# Designing a minibinder for a Mycoplasmopsis agassizii tRNA-binding domain

The target is a tRNA-binding domain-containing protein from Mycoplasmopsis agassizii.

Target sequence: MIAIFIFYIIIKNMSIYIKNQAFKNSLLISIDSAQKVSKTLDFDTFSLLFAQNNLVGVNFFEVPSDVLKKFNFSYGSLTAELRETLNSLISEKIKDHPEYLIPQKNNYLSAQIIDIKKHENSNNLDFVTLKADQEYEVVTNLKGLKIGDNVTVATLGTLLANGKVVGYEKIANHFSKVMLVSEKTMKISEELKPYSSNLEIGKEILFTWKI

Starting binder: MLEDRFEELYKRVISNPNFRIDKLGVFQEMIELLEELYKKYKDEELKELLEEVKEDYKKYKNGEYDENEANLIIIYAVSKIRFKFKKLKRERKQ

Folding the sequences together gives this model.
């Protein structure tokens, strides 16, 4: 918990990393898990995953121990420092290919509810307007929402802590560009209630998690 | 061929985000392929990976993973098998 708090207040967000104890010396980097992988480029110690010409993931399978020790959790936000470290591993093998480097991407944002309307055609869904880095309109089944609440959203393509991906789906005939996340989704509790942060509205929220 | 069977499984798994495929079948295919790979290469890391996949299969059958967790586990496993298999082929080339 203390390490998670420190990361929330200091570090800018990047892609999501996954470190699984069962696959020692491995890191899986999710950039956009909603895209279908159409091409994989294999190197000695890592693979680049592409959807057409876009890098959407990187799998590292023999990470040096001095690099690996910087990743303390099973799931987490790839900070700018961690991203630069991993990009150095890529650059050592591949020069003159900026498209092979892990980009900056915001995954989780602090947001505030500014409007709530019942969905016209469903008793279980609300149409919610949120303010974060911009305004978003979403359809959600989360309960206990009220105007003014600080909540958390996940952006399109984000691989969530529970393994779900925020995809390009319409729900109740509405395309939501972010997803309201619950404590259950983030594996904090079994409660289907909104996750709230103390961060300034529009700021990226860094998550780290032990699986 | 063993290589072709694995590439077919890999493409099926990695191309289907938010999986709606037969996960029980995918676990079985991974186990069968890993058993054949271990028999061919006798690599101890393959044996360790085989035991890990068998344990995850057991946990999934027992309801210890939800469907999204199972998706993540399958992606991890199939990706690691692919990397290890390609490495072993390079090392054992004649």
């Amino acid at each position: 918990m203390i390490a998670i708090f420190i990361f929330y207040i200091i570090i800018k967000n990047m892609s999501i990393y996954i470190k699984n104890q069962a696959f020692k010396n491995s890191l899986l980097i999710s950039i956009d898990s909603a895209q279908k992988v159409s091409k994989t480029l294999d190197f000695d110690t890592f693979s680049l995953l592409f959807a057409q010409n876009n890098l959407v993931g990187v799998n590292f399978f023999e990470v040096p121990s001095d690099v690996l020790k910087k990743f303390n959790f099973s799931y987490g936000s790839l900070t700018a420092e961690l991203r630069e470290t991993l990009n150095s591993l890529i650059s050592e093998k591949i020069k003159d290919h900026p498209e092979y480097l892990i980009p900056q991407k915001n995954n989780y944002l602090s947001a505030q509810i500014i409007d709530i309307k019942k969905h016209e055609n469903s008793n279980n869904l609300d149409f919610v307007t949120l303010k974060a880095d911009q305004e978003y309109e979403v359809v959600t089944n989360l309960k206990g929402l009220k105007i003014g609440d600080n909540v958390t959203v996940a952006t399109l393509g984000t691989l969530l802590a529970n393994g779900k991906v925020v995809g390009y789906e319409k729900i109740a005939n509405h395309f939501s560009k972010v997803m309201l996340v619950s404590e259950k989704t983030m594996k904090i509790s079994e409660e289907l209630k909104p996750y709230s942060s103390n961060l300034e509205i529009g700021k990226e929220i860094l998550f780290t998690w032990k699986i | 061929m063993l290589e072709d069977r694995f590439e077919e499984l890999y493409k099926r798994v990695i191309s289907n985000p938010n999986f709606r495929i037969d996960k029980l079948g995918v676990f079985q295919e991974m186990i069968e392929l890993l058993e054949e790979l271990y028999k061919k290469y006798k690599d101890e890391e393959l044996k360790e990976l085989l035991e890990e996949v068998k344990e995850d299969y057991k946990k999934y059958k027992n309801g210890e993973y939800d469907e999204n967790e199972a998706n993540l586990i399958i992606i991890y496993a199939v990706s690691k098998i692919r990397f290890k298999f390609k490495k072993l082929k390079r090392e054992r080339k004649q």

All structures and effects here are predictions; no binding was measured.

## Y10→K/E69→W/Y76→R/R90→N

Problem: Binder Y10 hydrogen-bonds to target T40, E69 pairs with target K187, Y76 lies against target I18, N20, F23 and L28, and R90 grazes target D44. How does this mutant compare with the start?

Solution: It is predicted to be strongly deleterious, with no reliable placement on the target. Putting arginine against a largely hydrophobic patch may contribute.

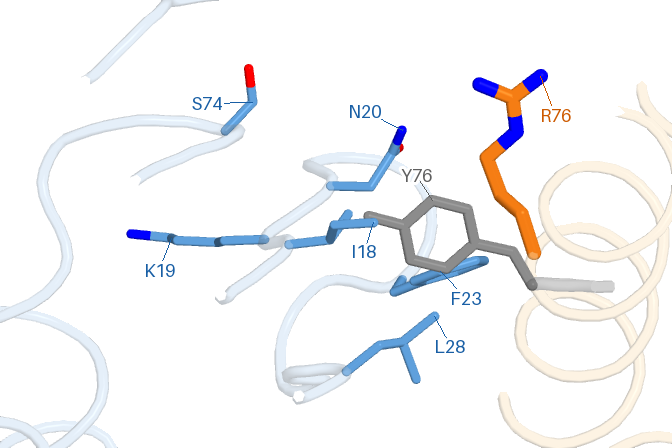
Y76→R near target I18, N20, F23 and L28, with the old side chain gray, the new one orange and target residues blue. Throughout, dashed lines are the polar contacts of just the one model drawn; the text goes by what most predictions agree on, which may be fewer bonds.

## E52→D/E69→K

Problem: Binder E52 brushes target A22, and E69 forms a salt bridge with target K187. What follows from shortening one and reversing the other's charge?

Solution: The mutant is predicted to bind more tightly and becomes the best design so far. D52 still brushes A22, while K69 rests on target I211. The K187 bridge seems dispensable.

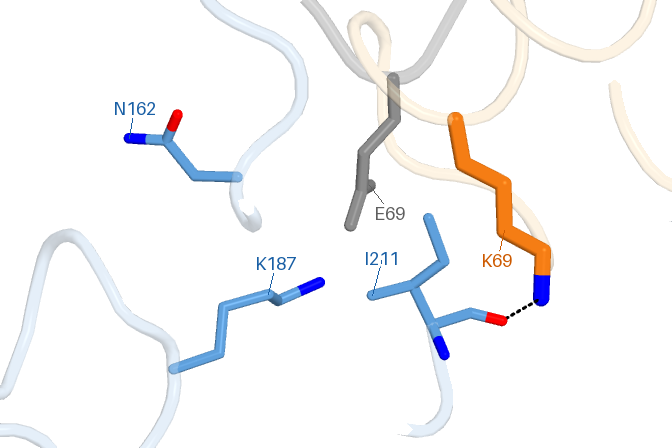
E69→K near target N162, K187 and I211.

## L49→A/Y76→W/K86→M/K87→I

Problem: Binder L49 and Y76 contact target F23, while K86 and K87 pair with target D42 and E62. How do nonpolar replacements fare?

Solution: They are expected to reduce affinity. A49 keeps its contact and W76 meets target S26 and L28, but both salt bridges vanish. This acidic patch probably prefers positive partners.

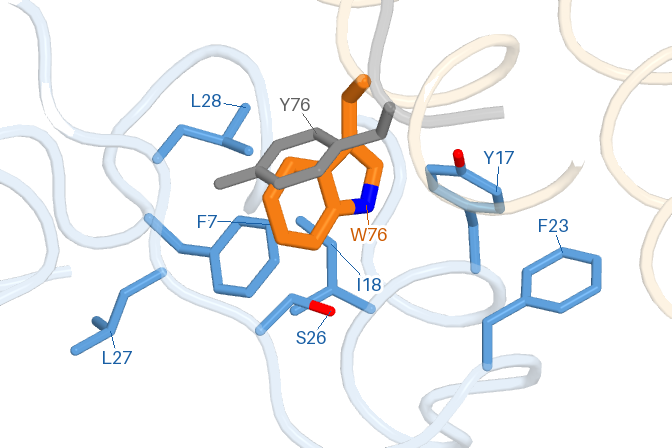
Y76→W near target F23, S26 and L28.

## S15→G/S79→A/F83→Y/K86→R

Problem: Binder S15 and S79 hydrogen-bond to the target's V37 backbone and N59. F83 lies on target D44, T45, F61 and E62, and K86 pairs with D42. What do these conservative replacements do?

Solution: This mutant comes out ahead in the prediction and is carried forward. G15 makes little contact, A79 settles on F61, and R86 keeps the D42 bridge. Y83 holds its ring against F61 while hydrogen-bonding to E62, a plausible source of the gain.

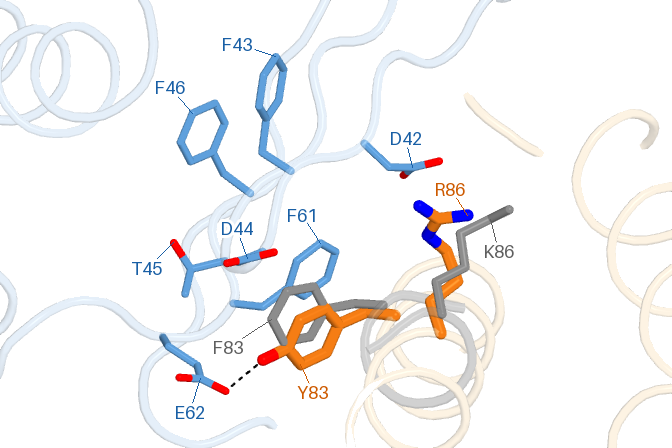
F83→Y/K86→R near target D42, F61 and E62.

## D52→E/L72→M/R82→Q/K87→E

Problem: Binder D52 grazes target A22, L72 covers target L159 and G163, and R82 and K87 pair with target D42 and E62. What is the effect?

Solution: Much weaker binding is predicted. The binder shifts, M72 trades L159 for target I18, and Q82 hydrogen-bonds to target S47 and N59. These contacts apparently cannot make up for two lost salt bridges.

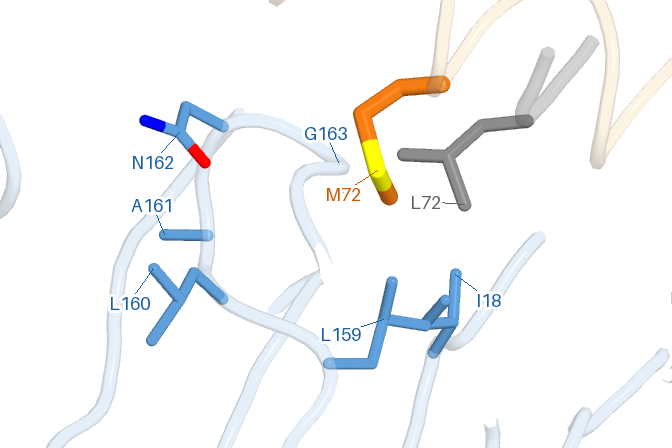
L72→M near target I18, L159 and G163.

## P17→K/N68→D/Y76→G/R82→Y

Problem: Binder P17 touches target V165, N68 meets target G163 and K164, Y76 contacts target N20, F23 and L28, and R82 pairs with target D42. Which way does this mutant go?

Solution: It falls far behind in the prediction. The binder moves, with K17 and D68 bridging to target E169 and K187. G76 makes scant contact and Y82 none that persists. Losing the D42 bridge is a possible cause.

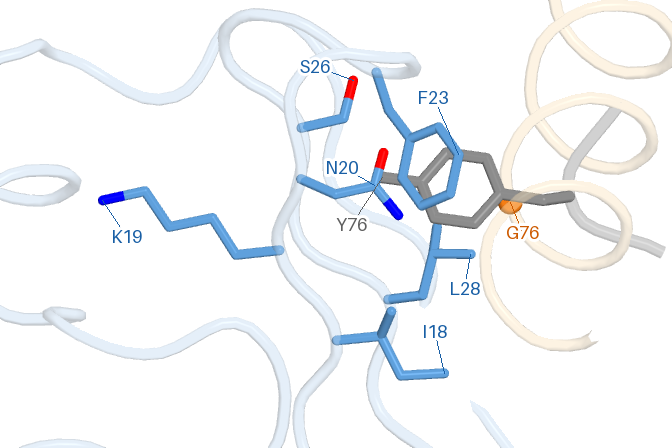
Y76→G near target N20, F23 and L28.

## Y10→I/I14→T/Y76→D/K87→Q

Problem: Binder Y10 bonds to target T40, I14 touches target V37 and L49, Y76 lies on target F23 and L28, and K87 pairs with target E62. What happens?

Solution: The mutant is predicted to bind far worse, and no dependable complex emerges. Aspartate beside hydrophobic residues may be costly, as may neutralizing K87.

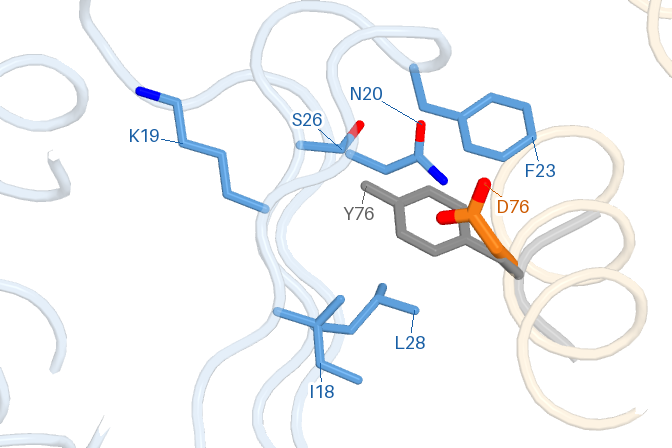
Y76→D, overlaid on the earlier design's pose, near target N20, F23 and L28.

## D56→N/K69→E/Y76→G/A77→L

Problem: Binder D56 has no lasting contact, K69 and A77 graze target N162 and F23 respectively, and Y76 contacts target N20, F23 and L28. How does this combination fare?

Solution: It is expected to enhance affinity and is now the best design so far. The new residues at 69, 76 and 77 make little or no contact, but N56 and I73 reach target A22, and D52 pairs with target K24. Removing the ring may let this loop approach. Y76→G also appeared in a deleterious mutant, so context seems to matter.

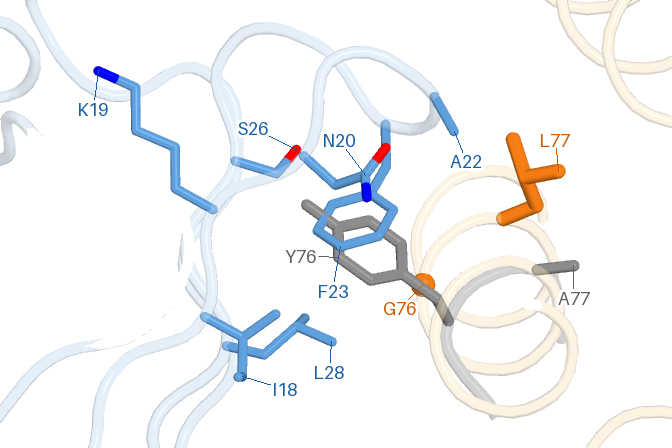
Y76→G/A77→L near target A22, F23 and L28.

## Y10→F/D66→S/N68→D/R90→K

Problem: Binder Y10 bonds to target T40, D66 has no stable partner, N68 meets target G163 and K164, and R90 skims target D44. What do the replacements do?

Solution: They are predicted to be neutral and are not kept. F10 contacts target L49, D68 pairs with target K187, and K90 with D44. Either the T40 bond matters little or the new contacts offset its loss.

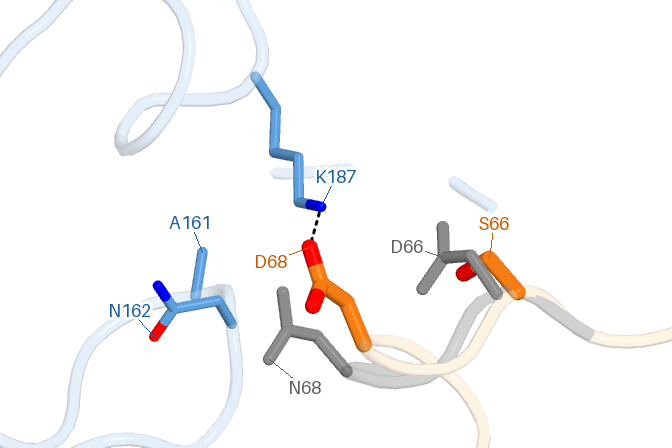
N68→D/D66→S near target N162 and K187, with the old binder overlaid on the new pose.

## F19→Y/E45→R/A79→G/R86→T

Problem: Binder F19 touches target K36, E45 sits near the like-charged target E62, A79 rests on target F61, and R86 pairs with target D42. What is the net result?

Solution: The prediction is strongly deleterious. Y19, R45 and T86 have no lasting partners, and G79 only skims F61 and target F23. The lost packing and salt bridge likely outweigh any relief from repulsion.

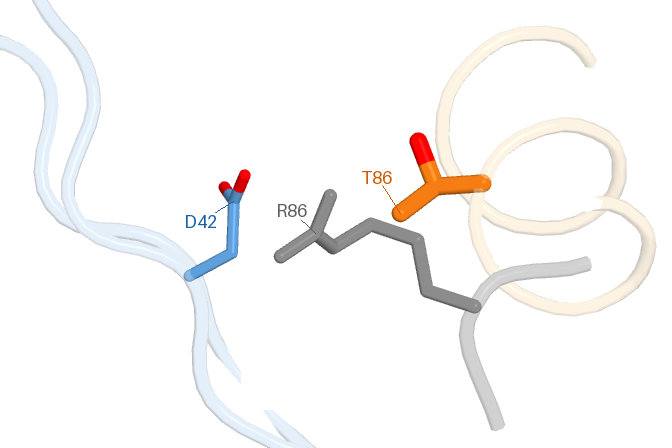
R86→T near target D42.

## P17→V/N56→S/I73→L/Y83→N

Problem: Binder P17 grazes target S33, N56 and I73 contact target A22, and Y83 engages target F61 and E62. How does the mutant compare?

Solution: It is predicted to bind far more weakly. L73 stays on A22, but V17 and S56 lack partners. N83 touches F61 and bonds to the target's D44 backbone, probably a poor substitute for tyrosine's ring and E62 bond.

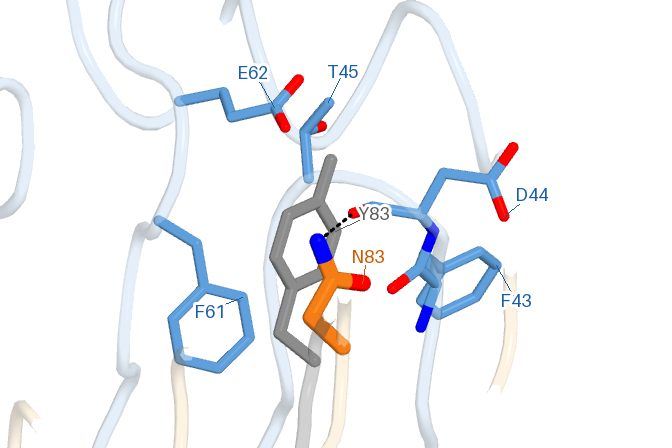
Y83→N near target D44, F61 and E62.

## L24→A/N56→D/G76→M/Y83→F

Problem: Binder L24 has no regular target contact, N56 touches target A22, G76 skims target F23 and L28, and Y83 bonds to target E62. What follows?

Solution: This mutant comes out behind in the prediction. M76 packs against target I18, N20, F23 and L28, but D56 leaves A22 and F83 lacks the hydroxyl for E62. Those losses may outweigh the added packing.

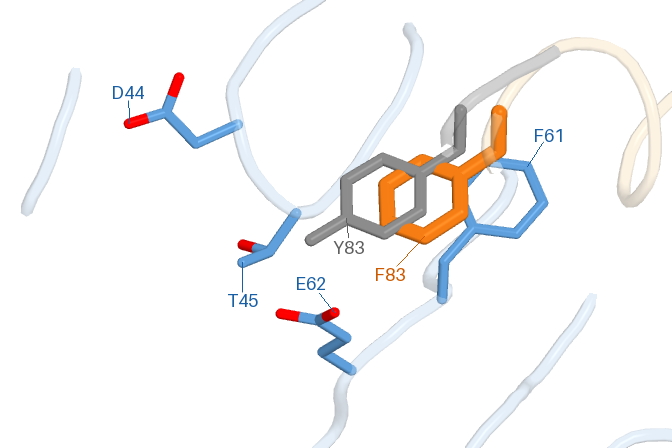
Y83→F near target D44, T45, F61 and E62.

## E45→V/G76→S/K80→N/R82→N

Problem: Binder E45 is near target E62, G76 and K80 meet target F23, K80 also bonds to the target's K24 backbone, and R82 pairs with target D42. How do these uncharged replacements fare?

Solution: They are expected to reduce affinity sharply. S76 and N80 hydrogen-bond to target N20 and S26, yet the salt bridges from positions 82 and 52 disappear, which may explain the drop.

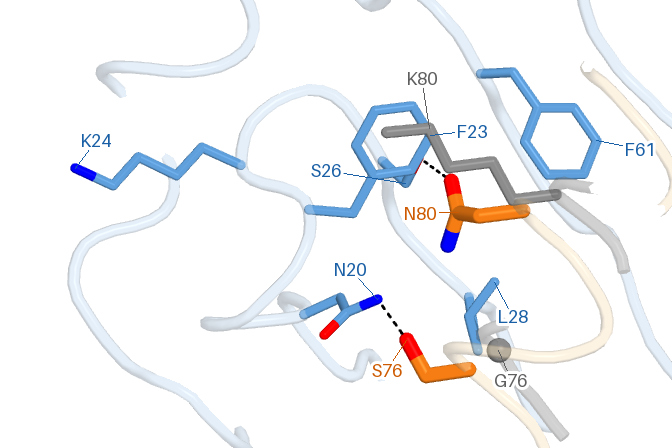
K80→N/G76→S near target N20, F23 and S26.

## P17→L/N68→Q/R82→Y/R86→Q

Problem: Binder P17 brushes target S33, N68 contacts target G163 and K164, and both arginines pair with target D42. What is the outcome?

Solution: The mutant is predicted to bind worse. In a shifted pose, L17 reaches target L159, Q68 meets target N162, and Y82 hydrogen-bonds to D42. That neutral bond seems unable to stand in for two charge pairs.

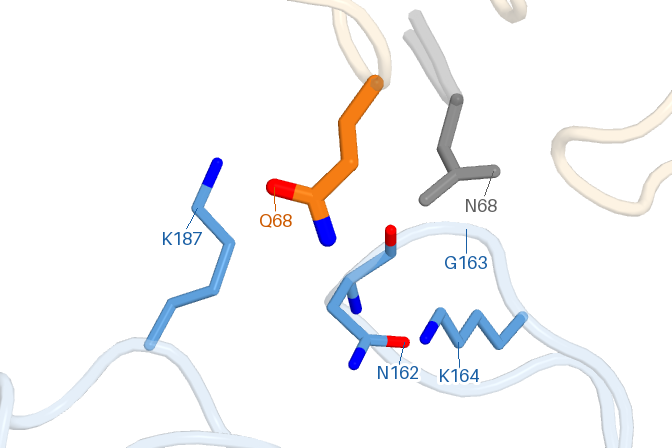
N68→Q near target N162, G163 and K164.

## I14→L/I73→F/R82→Y/Y83→F

Problem: Binder I14 skims target V37, L49 and N59, I73 touches target A22, R82 pairs with target D42, and Y83 bonds to target E62. What changes?

Solution: A large loss of affinity is expected. L14 and F73 keep similar contacts, but Y82 only brushes D42 and F83 cannot bond to E62. Weakening the hold on both acids is the likely cost.

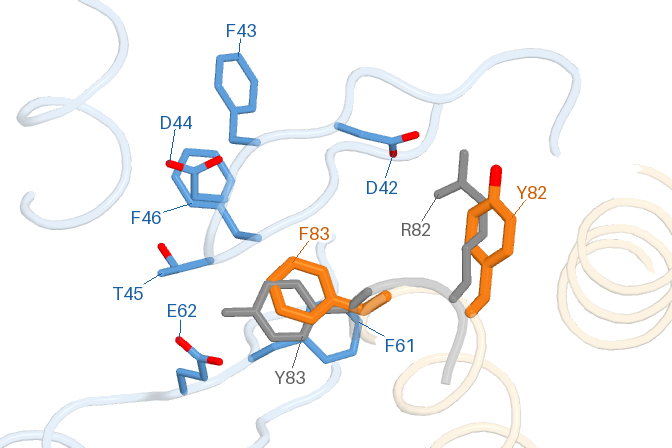
Y83→F/R82→Y near target D42, F61 and E62.

## I73→R/L77→W/R82→Y/R90→H

Problem: Binder I73 contacts target A22, L77 grazes target A22 and F23, R82 pairs with target D42, and R90 skims target D44. Where does this mutant land?

Solution: It lands far behind in the prediction. W77 takes up A22 while R73 only skims that loop, and Y82 offers D42 just a hydrogen bond. Arginine again appears hard to replace at 82.

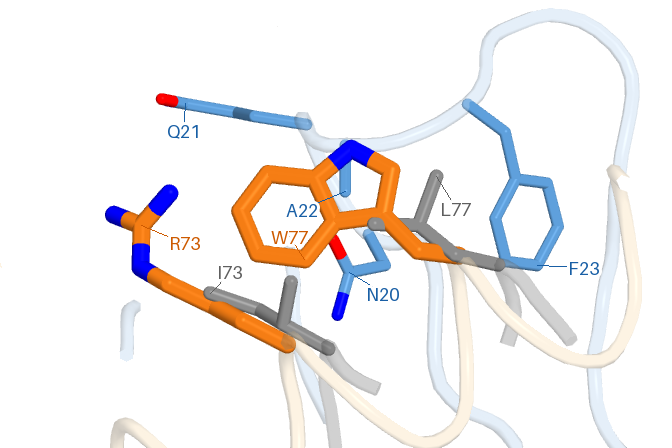
I73→R/L77→W near target N20, Q21, A22 and F23.

## N68→D/L72→F

Problem: Binder N68 lies against target G163 and K164, and L72 against target L159 and G163. What do an acid and a ring do here?

Solution: The pair is predicted to be neutral, so the best design so far stands. D68 bridges to target K187, and F72 adds target I18, Y75 and A161. The contacts do not explain why nothing is gained.

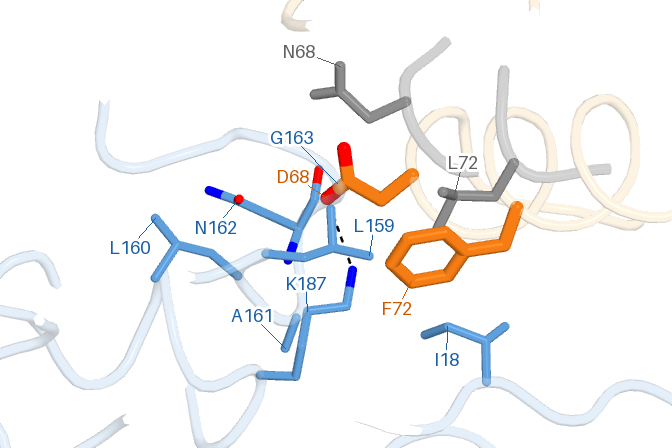
L72→F/N68→D near target I18, L159, G163 and K187.

## F19→Y/N68→G/G76→V/R82→Q

Problem: Binder F19 touches target K36, N68 meets target G163 and K164, G76 skims target F23 and L28, and R82 pairs with target D42. How does this mutant do?

Solution: Weaker binding is predicted. The binder shifts and V76 contacts target I18 and N20, while Y19 and G68 touch only lightly. Q82 loses D42, a probable contributor.

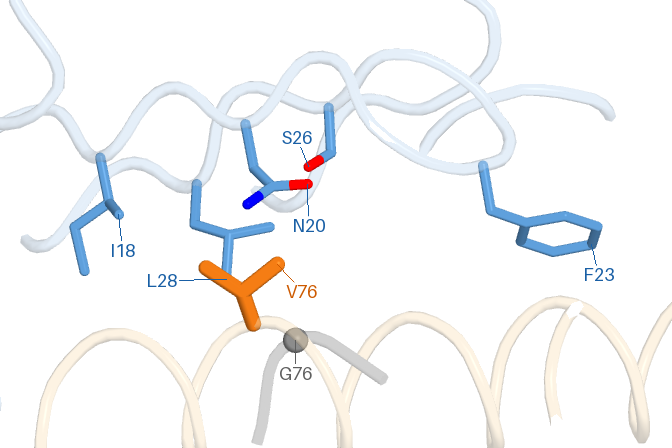
G76→V near target I18, N20, F23 and L28.

## The best design

The best design overall carries S15→G/E52→D/D56→N/Y76→G/A77→L/S79→A/F83→Y/K86→R, with position 69 back to glutamate. It is predicted to bind far better than the start, with a confidently modelled interface.

Final binder: MLEDRFEELYKRVIGNPNFRIDKLGVFQEMIELLEELYKKYKDEELKELLEDVKENYKKYKNGEYDENEANLIIIGLVAKIRYKFRKLKRERKQ

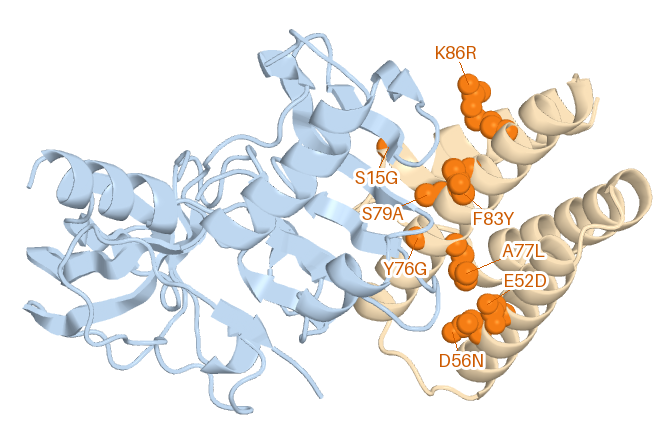
The whole complex, with the target pale blue, the binder pale orange and side chains that differ from the start as orange spheres.

## What the target wants

The predictions favor a fourth helix that presents positive charges to the target's acidic patch: R82 and R86 for target D42, and K87 for target E62. Every mutant that removes one of these charges falls behind, although none was tested alone. Between them, Y83 combines a ring for target F61 with a hydroxyl for E62, and A79 adds packing on F61.

At the target's A22–K24 loop, the favored binder residues are N56 and I73 against A22, K80 against F23, and an acidic D52 facing K24. Glycine at 76 suits this arrangement, and mutants that enlarge it again all lose ground, though each carries other replacements. Binder positions 68 and 72 cover the region around target G163, where either N68 with L72 or D68 with F72 serves. Y10 bonds to target T40, but phenylalanine is tolerated in one mutant.

The predictions argue against neutralizing the basic cluster, replacing Y83 or placing a charge at 76. Extra packing or salt bridges elsewhere do not reliably improve predicted binding.